Interviewer: The target is bacterial 6,7-dimethyl-8-ribityllumazine synthase, with this sequence: MKTTVDTSGLPRIERPRAIHILCSKWYPELVRSLTTTCEKVLRANGFTDVITHTLPGSLELPLAARDLLAEDREHAIDAIICFGVIVKGETYHFEMISNECIRGLGDVMHEFRRPVIVEVIPVTDIAHAAVRAADDEYNKGIEAAVAAIEMIAWRRRVTRT

The starting minibinder is: MSAREAAKRFLERAAKIPEIREYLREYYSDEEIRENPEEVADRFLRERNLTEEEAYRLDRSLS

Backbone model:
Amino acid sequence: MKTTVDTSGLPRIERPRAIHILCSKWYPELVRSLTTTCEKVLRANGFTDVITHTLPGSLELPLAARDLLAEDREHAIDAIICFGVIVKGETYHFEMISNECIRGLGDVMHEFRRPVIVEVIPVTDIAHAAVRAADDEYNKGIEAAVAAIEMIAWRRRVTRT
Amino acid sequence: MSAREAAKRFLERAAKIPEIREYLREYYSDEEIRENPEEVADRFLRERNLTEEEAYRLDRSLS
């Protein structure tokens, strides 16, 4: 099922803080399309402090996210957004890597109570990842940015943060 | 532009990107892509069950 994500009418974030983007180094052309698109949406919505980090692979994303949030004692980070592409057939442990990455990021989000948006794309064929990284309104970078903004707004309203 | 043409353009660009080219070589030879690009494009779309819309998105995915 293919859907677009509406970027009109997004909540306004007062005093936006930093957004950290964590991405896997594999398939950099596709990941860059996702991160560039995501960054454009974030900046159009007032986030001027967007920092991108490249990690060795998707399994390293949970530790990187944890370290960023653990060192963020003054709550300077509003959200973390993760991107990666994992193609079945290139690794014997495709399902294990995908599941551990998602599970680990969920643990970090729960531990630090900060939005951690996951757009790590496990696919059976690289063409399916390329479709999701197309330079159009279906690019998954848009969805990631929207989810981050919506979660930040929601959490500020209910947790007074 | 047709789905075939979109897929053909994607494959031409993908063949120039080392890790994507290595992936493609599991399915197509360099000779096939060069000499029979329209046949390869049709097979590529069919074997992956890619819709016409997805073919256009592939064309927009690599720059």

Designer: Every structure and every effect on binding described here is a computed prediction, not a measurement.

Interviewer: The first trial puts F10N into the binder. What happens?

Designer: F10N is computed to be strongly unfavorable. Phe10, in the binder's first helix, rests against the target's Ala130, and with asparagine there the binder has no reliable predicted placement. Alanine offers only a methyl group, so a large nonpolar ring probably covers it in a way that a small polar amide cannot. The starting design remains the parent sequence, the one each new mutation is made from and compared with.

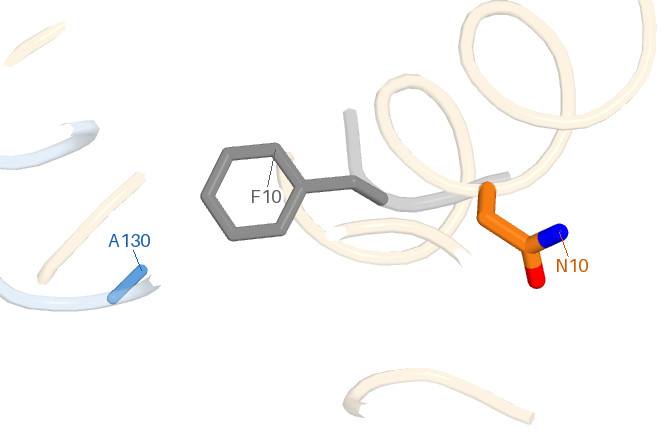
F10N is shown near target Ala130, with the old side chain in gray, the new one in orange and the target in blue. Each close-up shows one of several predicted models, with close polar atoms joined by dashes; only those that persist from model to model count as bonds in the text.

Interviewer: What about R60E, in the binder's fifth helix?

Designer: It is computed to be unfavorable by a wide margin. Binder Arg60 lies against target Asp136 and forms a salt bridge with it, while its backbone hydrogen-bonds to the backbone of target Asp135. The variant gives no trustworthy complex, but a likely cause is that glutamate replaces an attraction with repulsion beside these aspartates.

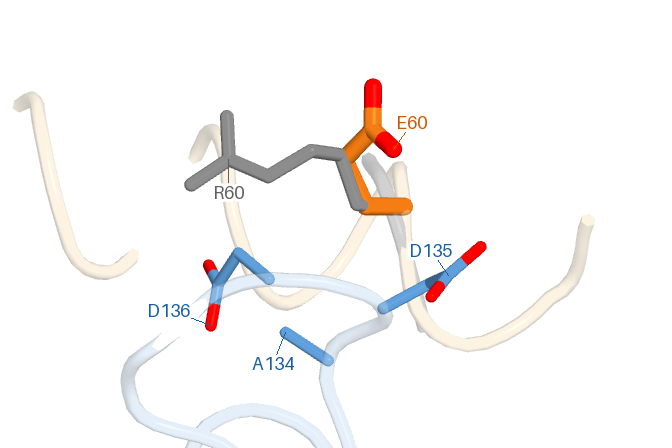
R60E is overlaid on the earlier design's pose, beside target Ala134, Asp135 and Asp136.

Interviewer: How does E19D fare in the second helix?

Designer: E19D is computed to be favorable, and it joins the parent sequence. Binder Glu19 touches target Tyr27 but sits near the like charge of target Glu29. Aspartate, shorter by a methylene group, keeps the Tyr27 contact and adds a hydrogen bond to that residue's backbone. The new bond plausibly explains the gain. Relief from Glu29 is a less certain contribution, since aspartate is still negative.

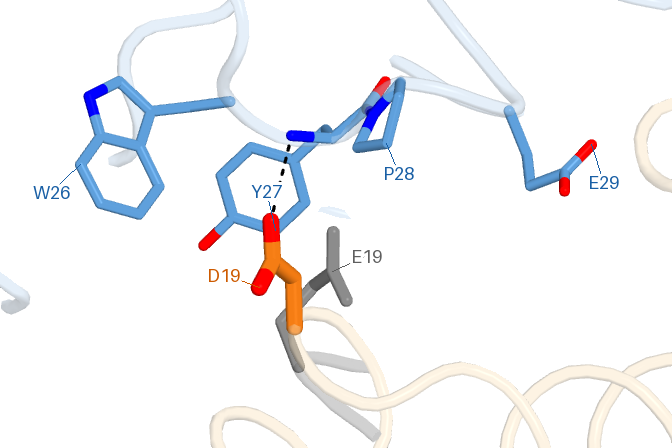
E19D appears with target Trp26, Tyr27, Pro28 and Glu29.

Interviewer: With Asp19 in place, what does R57L do?

Designer: This mutation is computed to be highly unfavorable. Arg57, in the binder's fifth helix, stretches across target Val131, Ala134 and Tyr138. Those neighbors might seem to suit leucine, yet no dependable binding arrangement emerges. I infer that the site needs arginine's reach or its polar tip, both of which leucine lacks.

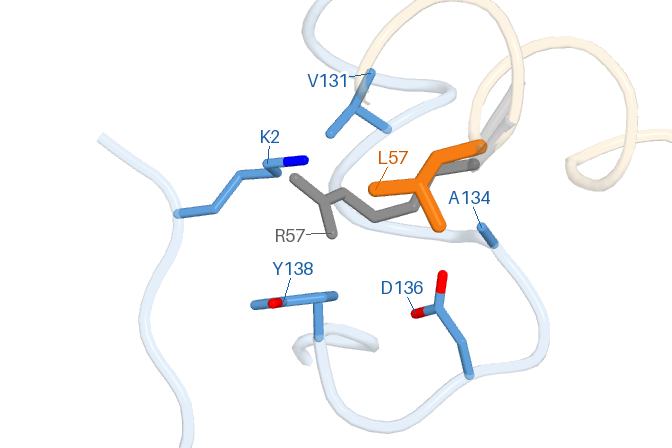
R57L is drawn among target Lys2, Val131, Ala134, Asp136 and Tyr138.

Interviewer: And R60E, this time in the parent sequence carrying Asp19?

Designer: Again it is computed to be strongly unfavorable. Binder Arg60 still pairs with target Asp136 in this parent sequence, and glutamate leaves the binder's position unresolved. The change at binder position 19 involves another part of the interface and apparently cannot offset a charge reversal here.

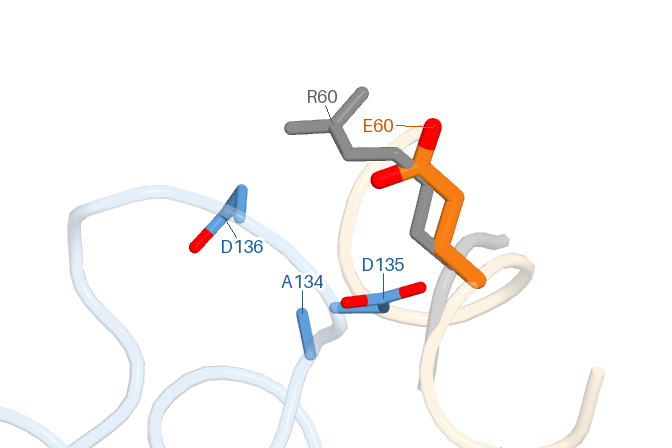
R60E is seen next to target Ala134, Asp135 and Asp136.

Interviewer: What comes of S61K, in the loop after the fifth helix?

Designer: S61K is computed to be very unfavorable. The binder's small Ser61 sits against target Ala130, whereas the lysine variant has no credible docked structure. A positive charge might look useful with target aspartates nearby, but this spot may simply be too tight for so long a side chain.

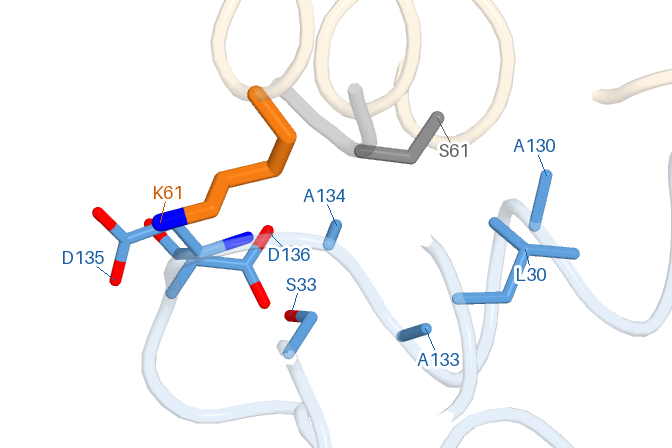
S61K is superimposed on the earlier design's pose, with target residues including Leu30, Ala130, Ala133 and Ala134.

Interviewer: Back in the fifth helix, how does L58F turn out?

Designer: It is computed to be markedly unfavorable. Binder Leu58 nestles against target Ala127, Ala130 and Val131, a patch of small nonpolar side chains. With phenylalanine, the complex cannot be modelled with confidence. Both residues are hydrophobic, so shape is the likelier problem: a broad, rigid ring may hold the surfaces apart where leucine fits between them.

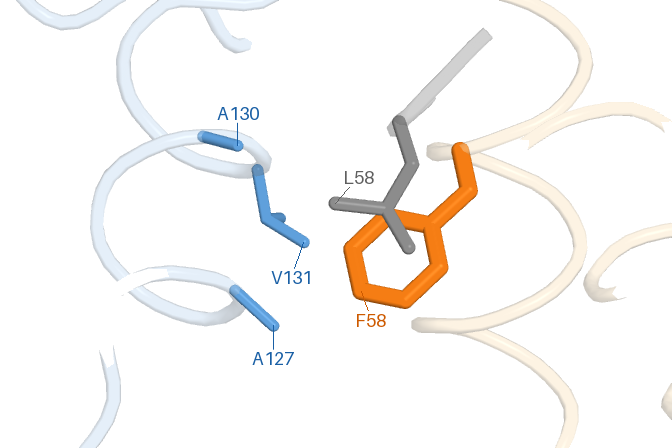
L58F is displayed with target Ala127, Ala130 and Val131.

Interviewer: What is the result of I20R, in the second helix?

Designer: The effect is computed to be large and unfavorable. Binder Ile20 leans on target Tyr27, a natural pairing of a branched hydrocarbon with an aromatic residue. Arginine yields no convincing placement. It probably brings too much length, and a charge that is costly to bury, into a nonpolar contact.

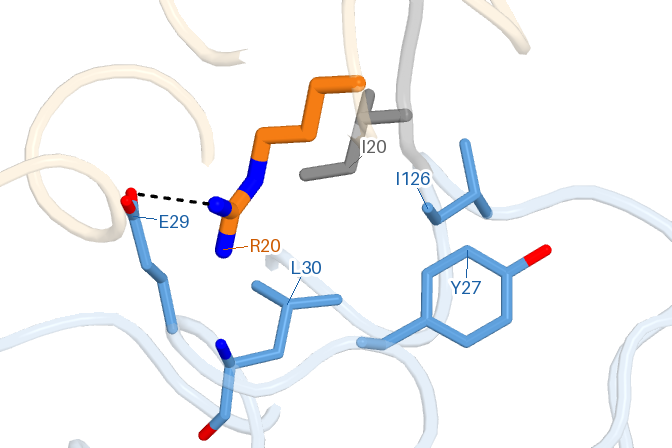
I20R is pictured alongside target Tyr27, Glu29, Leu30 and Ile126.

Interviewer: And if the mutation is R60D?

Designer: R60D is computed to be strongly unfavorable too. Aspartate cannot replace the salt bridge from binder Arg60 to target Asp136, and the predicted arrangement becomes unreliable. Both acids fare badly here, which fits charge repulsion, although without a neutral replacement we cannot separate that from the loss of arginine itself.

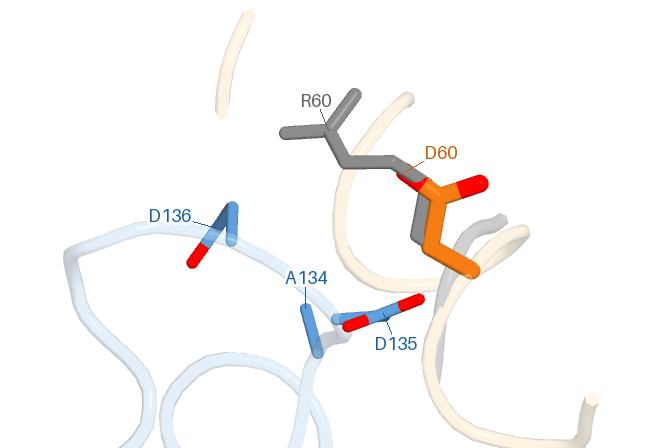
R60D is shown beside target Ala134, Asp135 and Asp136.

Interviewer: What does the trial of S61T show?

Designer: S61T is computed to be favorable, so the parent sequence now carries Thr61 along with Asp19. Threonine keeps serine's contact with target Ala130 and adds hydrogen bonds to the backbone of target Ala130 and Ala134. Unlike lysine, it stays compact and retains a hydroxyl, which its extra methyl group may help to orient.

The surrounding contacts shift as well. Binder Ile20 now reaches target Leu30, and binder Arg48 and Leu50 meet target Ala127, while binder Leu58 loses touch with it. Some of the benefit may come from this resettling.

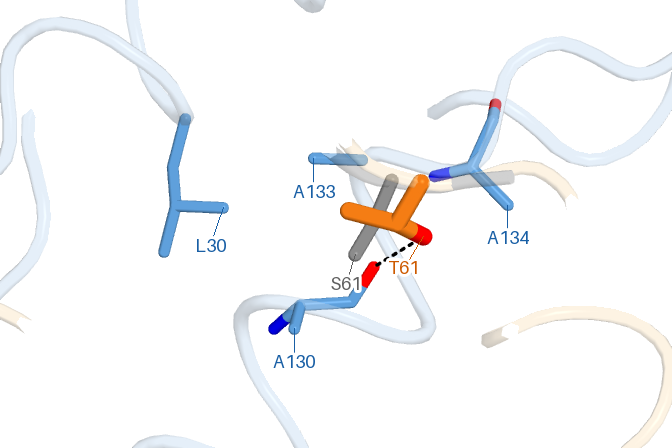
S61T appears among target Leu30, Ala130, Ala133 and Ala134.

Interviewer: Next is E54D, in the fifth helix. How does it compare?

Designer: It is computed to be strongly favorable, and Asp54 is carried forward. Binder Glu54 rests on target Val131. Aspartate preserves that contact and gains a salt bridge with target Lys2. Elsewhere, binder Leu50 picks up target His128, and binder Leu62 meets target Leu30. Since the charge is unchanged, the advantage probably comes from geometry, with the shorter side chain presenting its carboxylate where the lysine can pair with it.

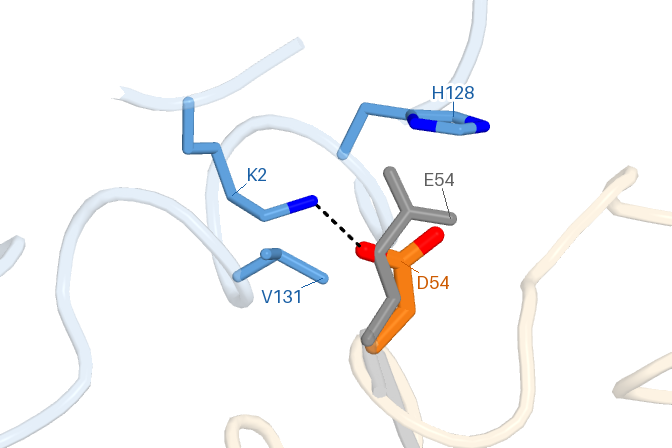
E54D is drawn with target Lys2, His128 and Val131.

Interviewer: How does R57L behave in this updated parent sequence?

Designer: Here too it is computed to be highly unfavorable, with no dependable complex. Besides lying across target Val131, Ala134 and Tyr138, binder Arg57 now hydrogen-bonds to the backbone of Val131 and Tyr138 and forms a salt bridge with target Asp136. Leucine removes a positive charge close to target Lys2, but its side chain can make none of those polar bonds, which presumably matter more.

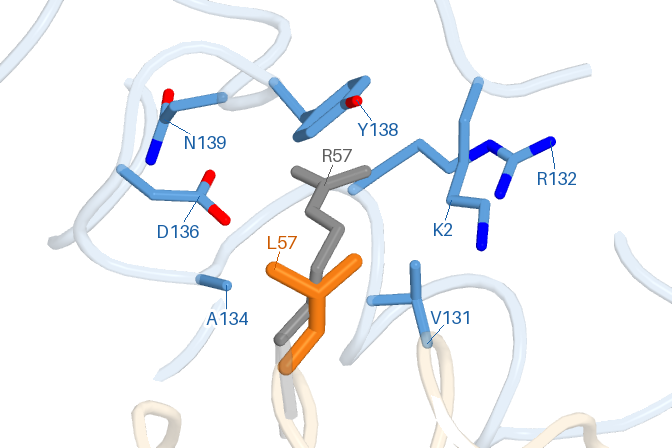
R57L is viewed with target residues including Lys2, Val131, Ala134, Asp136 and Tyr138.

Interviewer: What about L50Q, in the loop between the fourth and fifth helices?

Designer: L50Q is computed to be unfavorable, and by a lot. Binder Leu50 covers target Ala127 and His128, and the glutamine variant cannot be placed with any certainty. Glutamine is of broadly similar size, but its amide prefers water or hydrogen-bond partners. That suggests this loop position contributes through nonpolar packing.

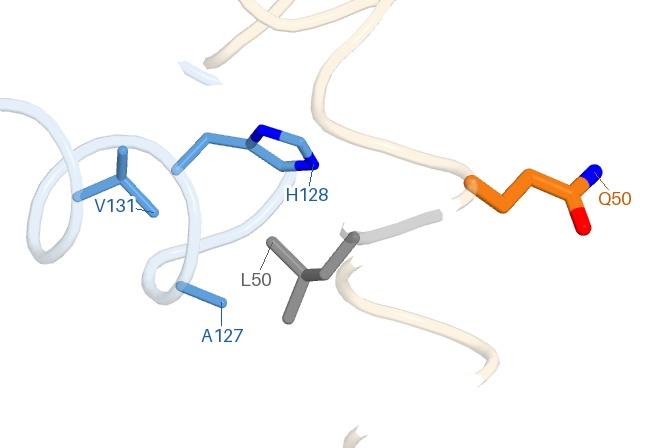
L50Q is laid over the earlier design's pose, near target Ala127, His128 and Val131.

Interviewer: What happens with R57V?

Designer: That mutation is computed to be very unfavorable, and it leaves the binding mode undetermined. Valine is shorter than leucine and equally unable to reproduce binder Arg57's bonds to target Asp136 and the nearby backbone. Its branching close to the main chain also suits a helix less well, though the leucine results suggest that this is not the main issue.

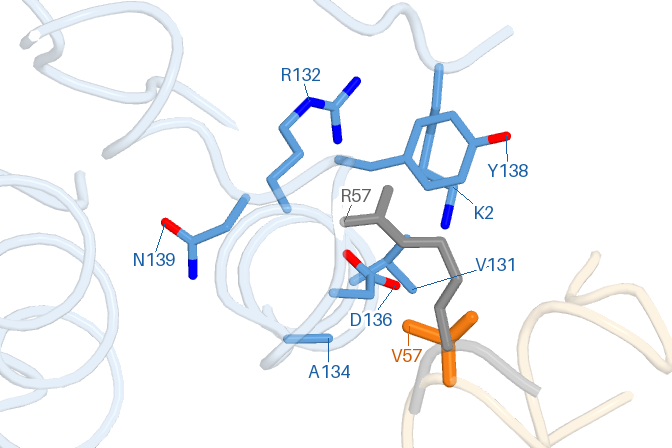
R57V is shown amid target residues including Val131, Ala134, Asp136 and Tyr138.

Interviewer: In the fourth helix, what does R48M do?

Designer: R48M is computed to be strongly unfavorable. Like binder Arg48, methionine touches target Asp125 and Ala127 and keeps a hydrogen bond from its backbone to target His128. What disappears is the salt bridge with Asp125, along with binder Arg57's contact with target Ala134. Because the local packing survives, the missing charge pair is the most likely explanation.

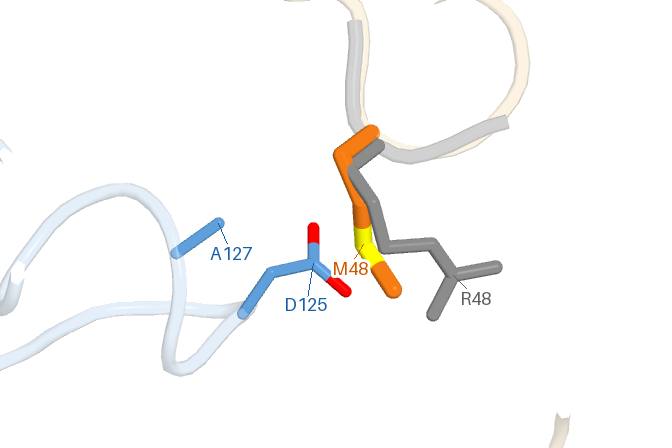
R48M is pictured next to target Asp125 and Ala127.

Interviewer: And how does R57Q fare?

Designer: By a large margin, it is computed to be unfavorable. Binder Gln57 hydrogen-bonds to target Lys2 and Asp136 and lies against Lys2 and Val131. However, it gives up arginine's salt bridge, its bonds to the target backbone and its packing against target Ala134 and Tyr138. Farther away, binder Tyr23 gains a contact with target Glu90, while binder Ile20 and Arg48 lose target Leu30 and Ala127, respectively. Polarity alone seems a poor substitute for arginine's combination of length, charge and hydrogen-bond donors.

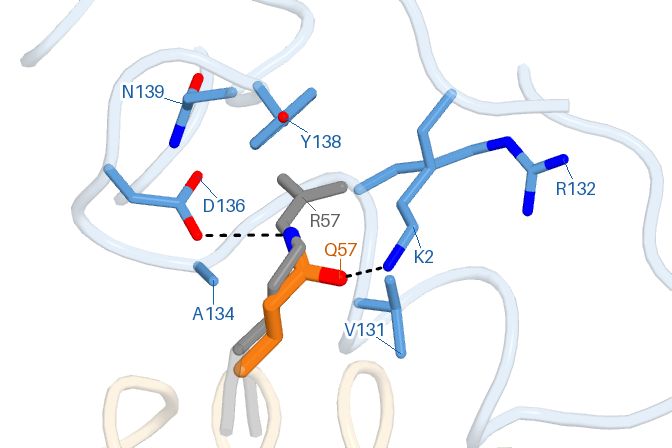
R57Q appears with target residues including Lys2, Val131, Ala134, Asp136 and Tyr138.

Interviewer: Which design comes out best overall?

Designer: The one carrying E19D, E54D and S61T. It is computed to be far more favorable than the start, and its interface is predicted with confidence. Its sequence is: MSAREAAKRFLERAAKIPDIREYLREYYSDEEIRENPEEVADRFLRERNLTEEDAYRLDRTLS

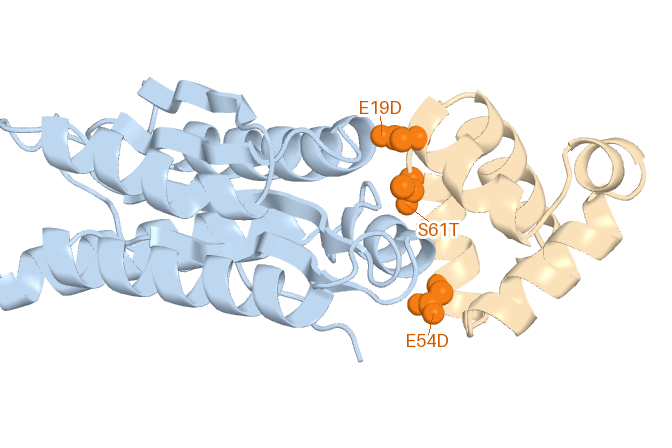
The whole final complex is shown with the target in pale blue, the binder in pale orange and the side chains changed by E19D, E54D and S61T as orange spheres.

Interviewer: So what does this target want from a binder?

Designer: The predictions favor closely fitted nonpolar contacts together with well-placed charges. Binder Phe10, Phe44, Leu50 and Leu58 cover the target patch around Ala127, Ala130 and Val131, while binder Ile20 meets target Tyr27 and Leu30. Binder Ile17, Tyr23 and Leu62 extend the interface, though they, like Phe44, are untested by mutation. Arginine is preferred at binder position 48, facing target Asp125, and at 57 and 60, facing target Asp136.

The predicted gains come from small adjustments that preserve a residue's chemistry. Aspartate at binder position 54 pairs with target Lys2. Aspartate at 19 bonds to the backbone of target Tyr27, although it remains near target Glu29 in the final model. Threonine at 61 bonds to the backbone of target Ala130, while its bond to Ala134 is absent from that model.

On the binder, the predictions argue against acids at 60, uncharged replacements at 48 and 57, polar or charged side chains at 10, 20 and 50, an aromatic ring at 58, and a long side chain at 61.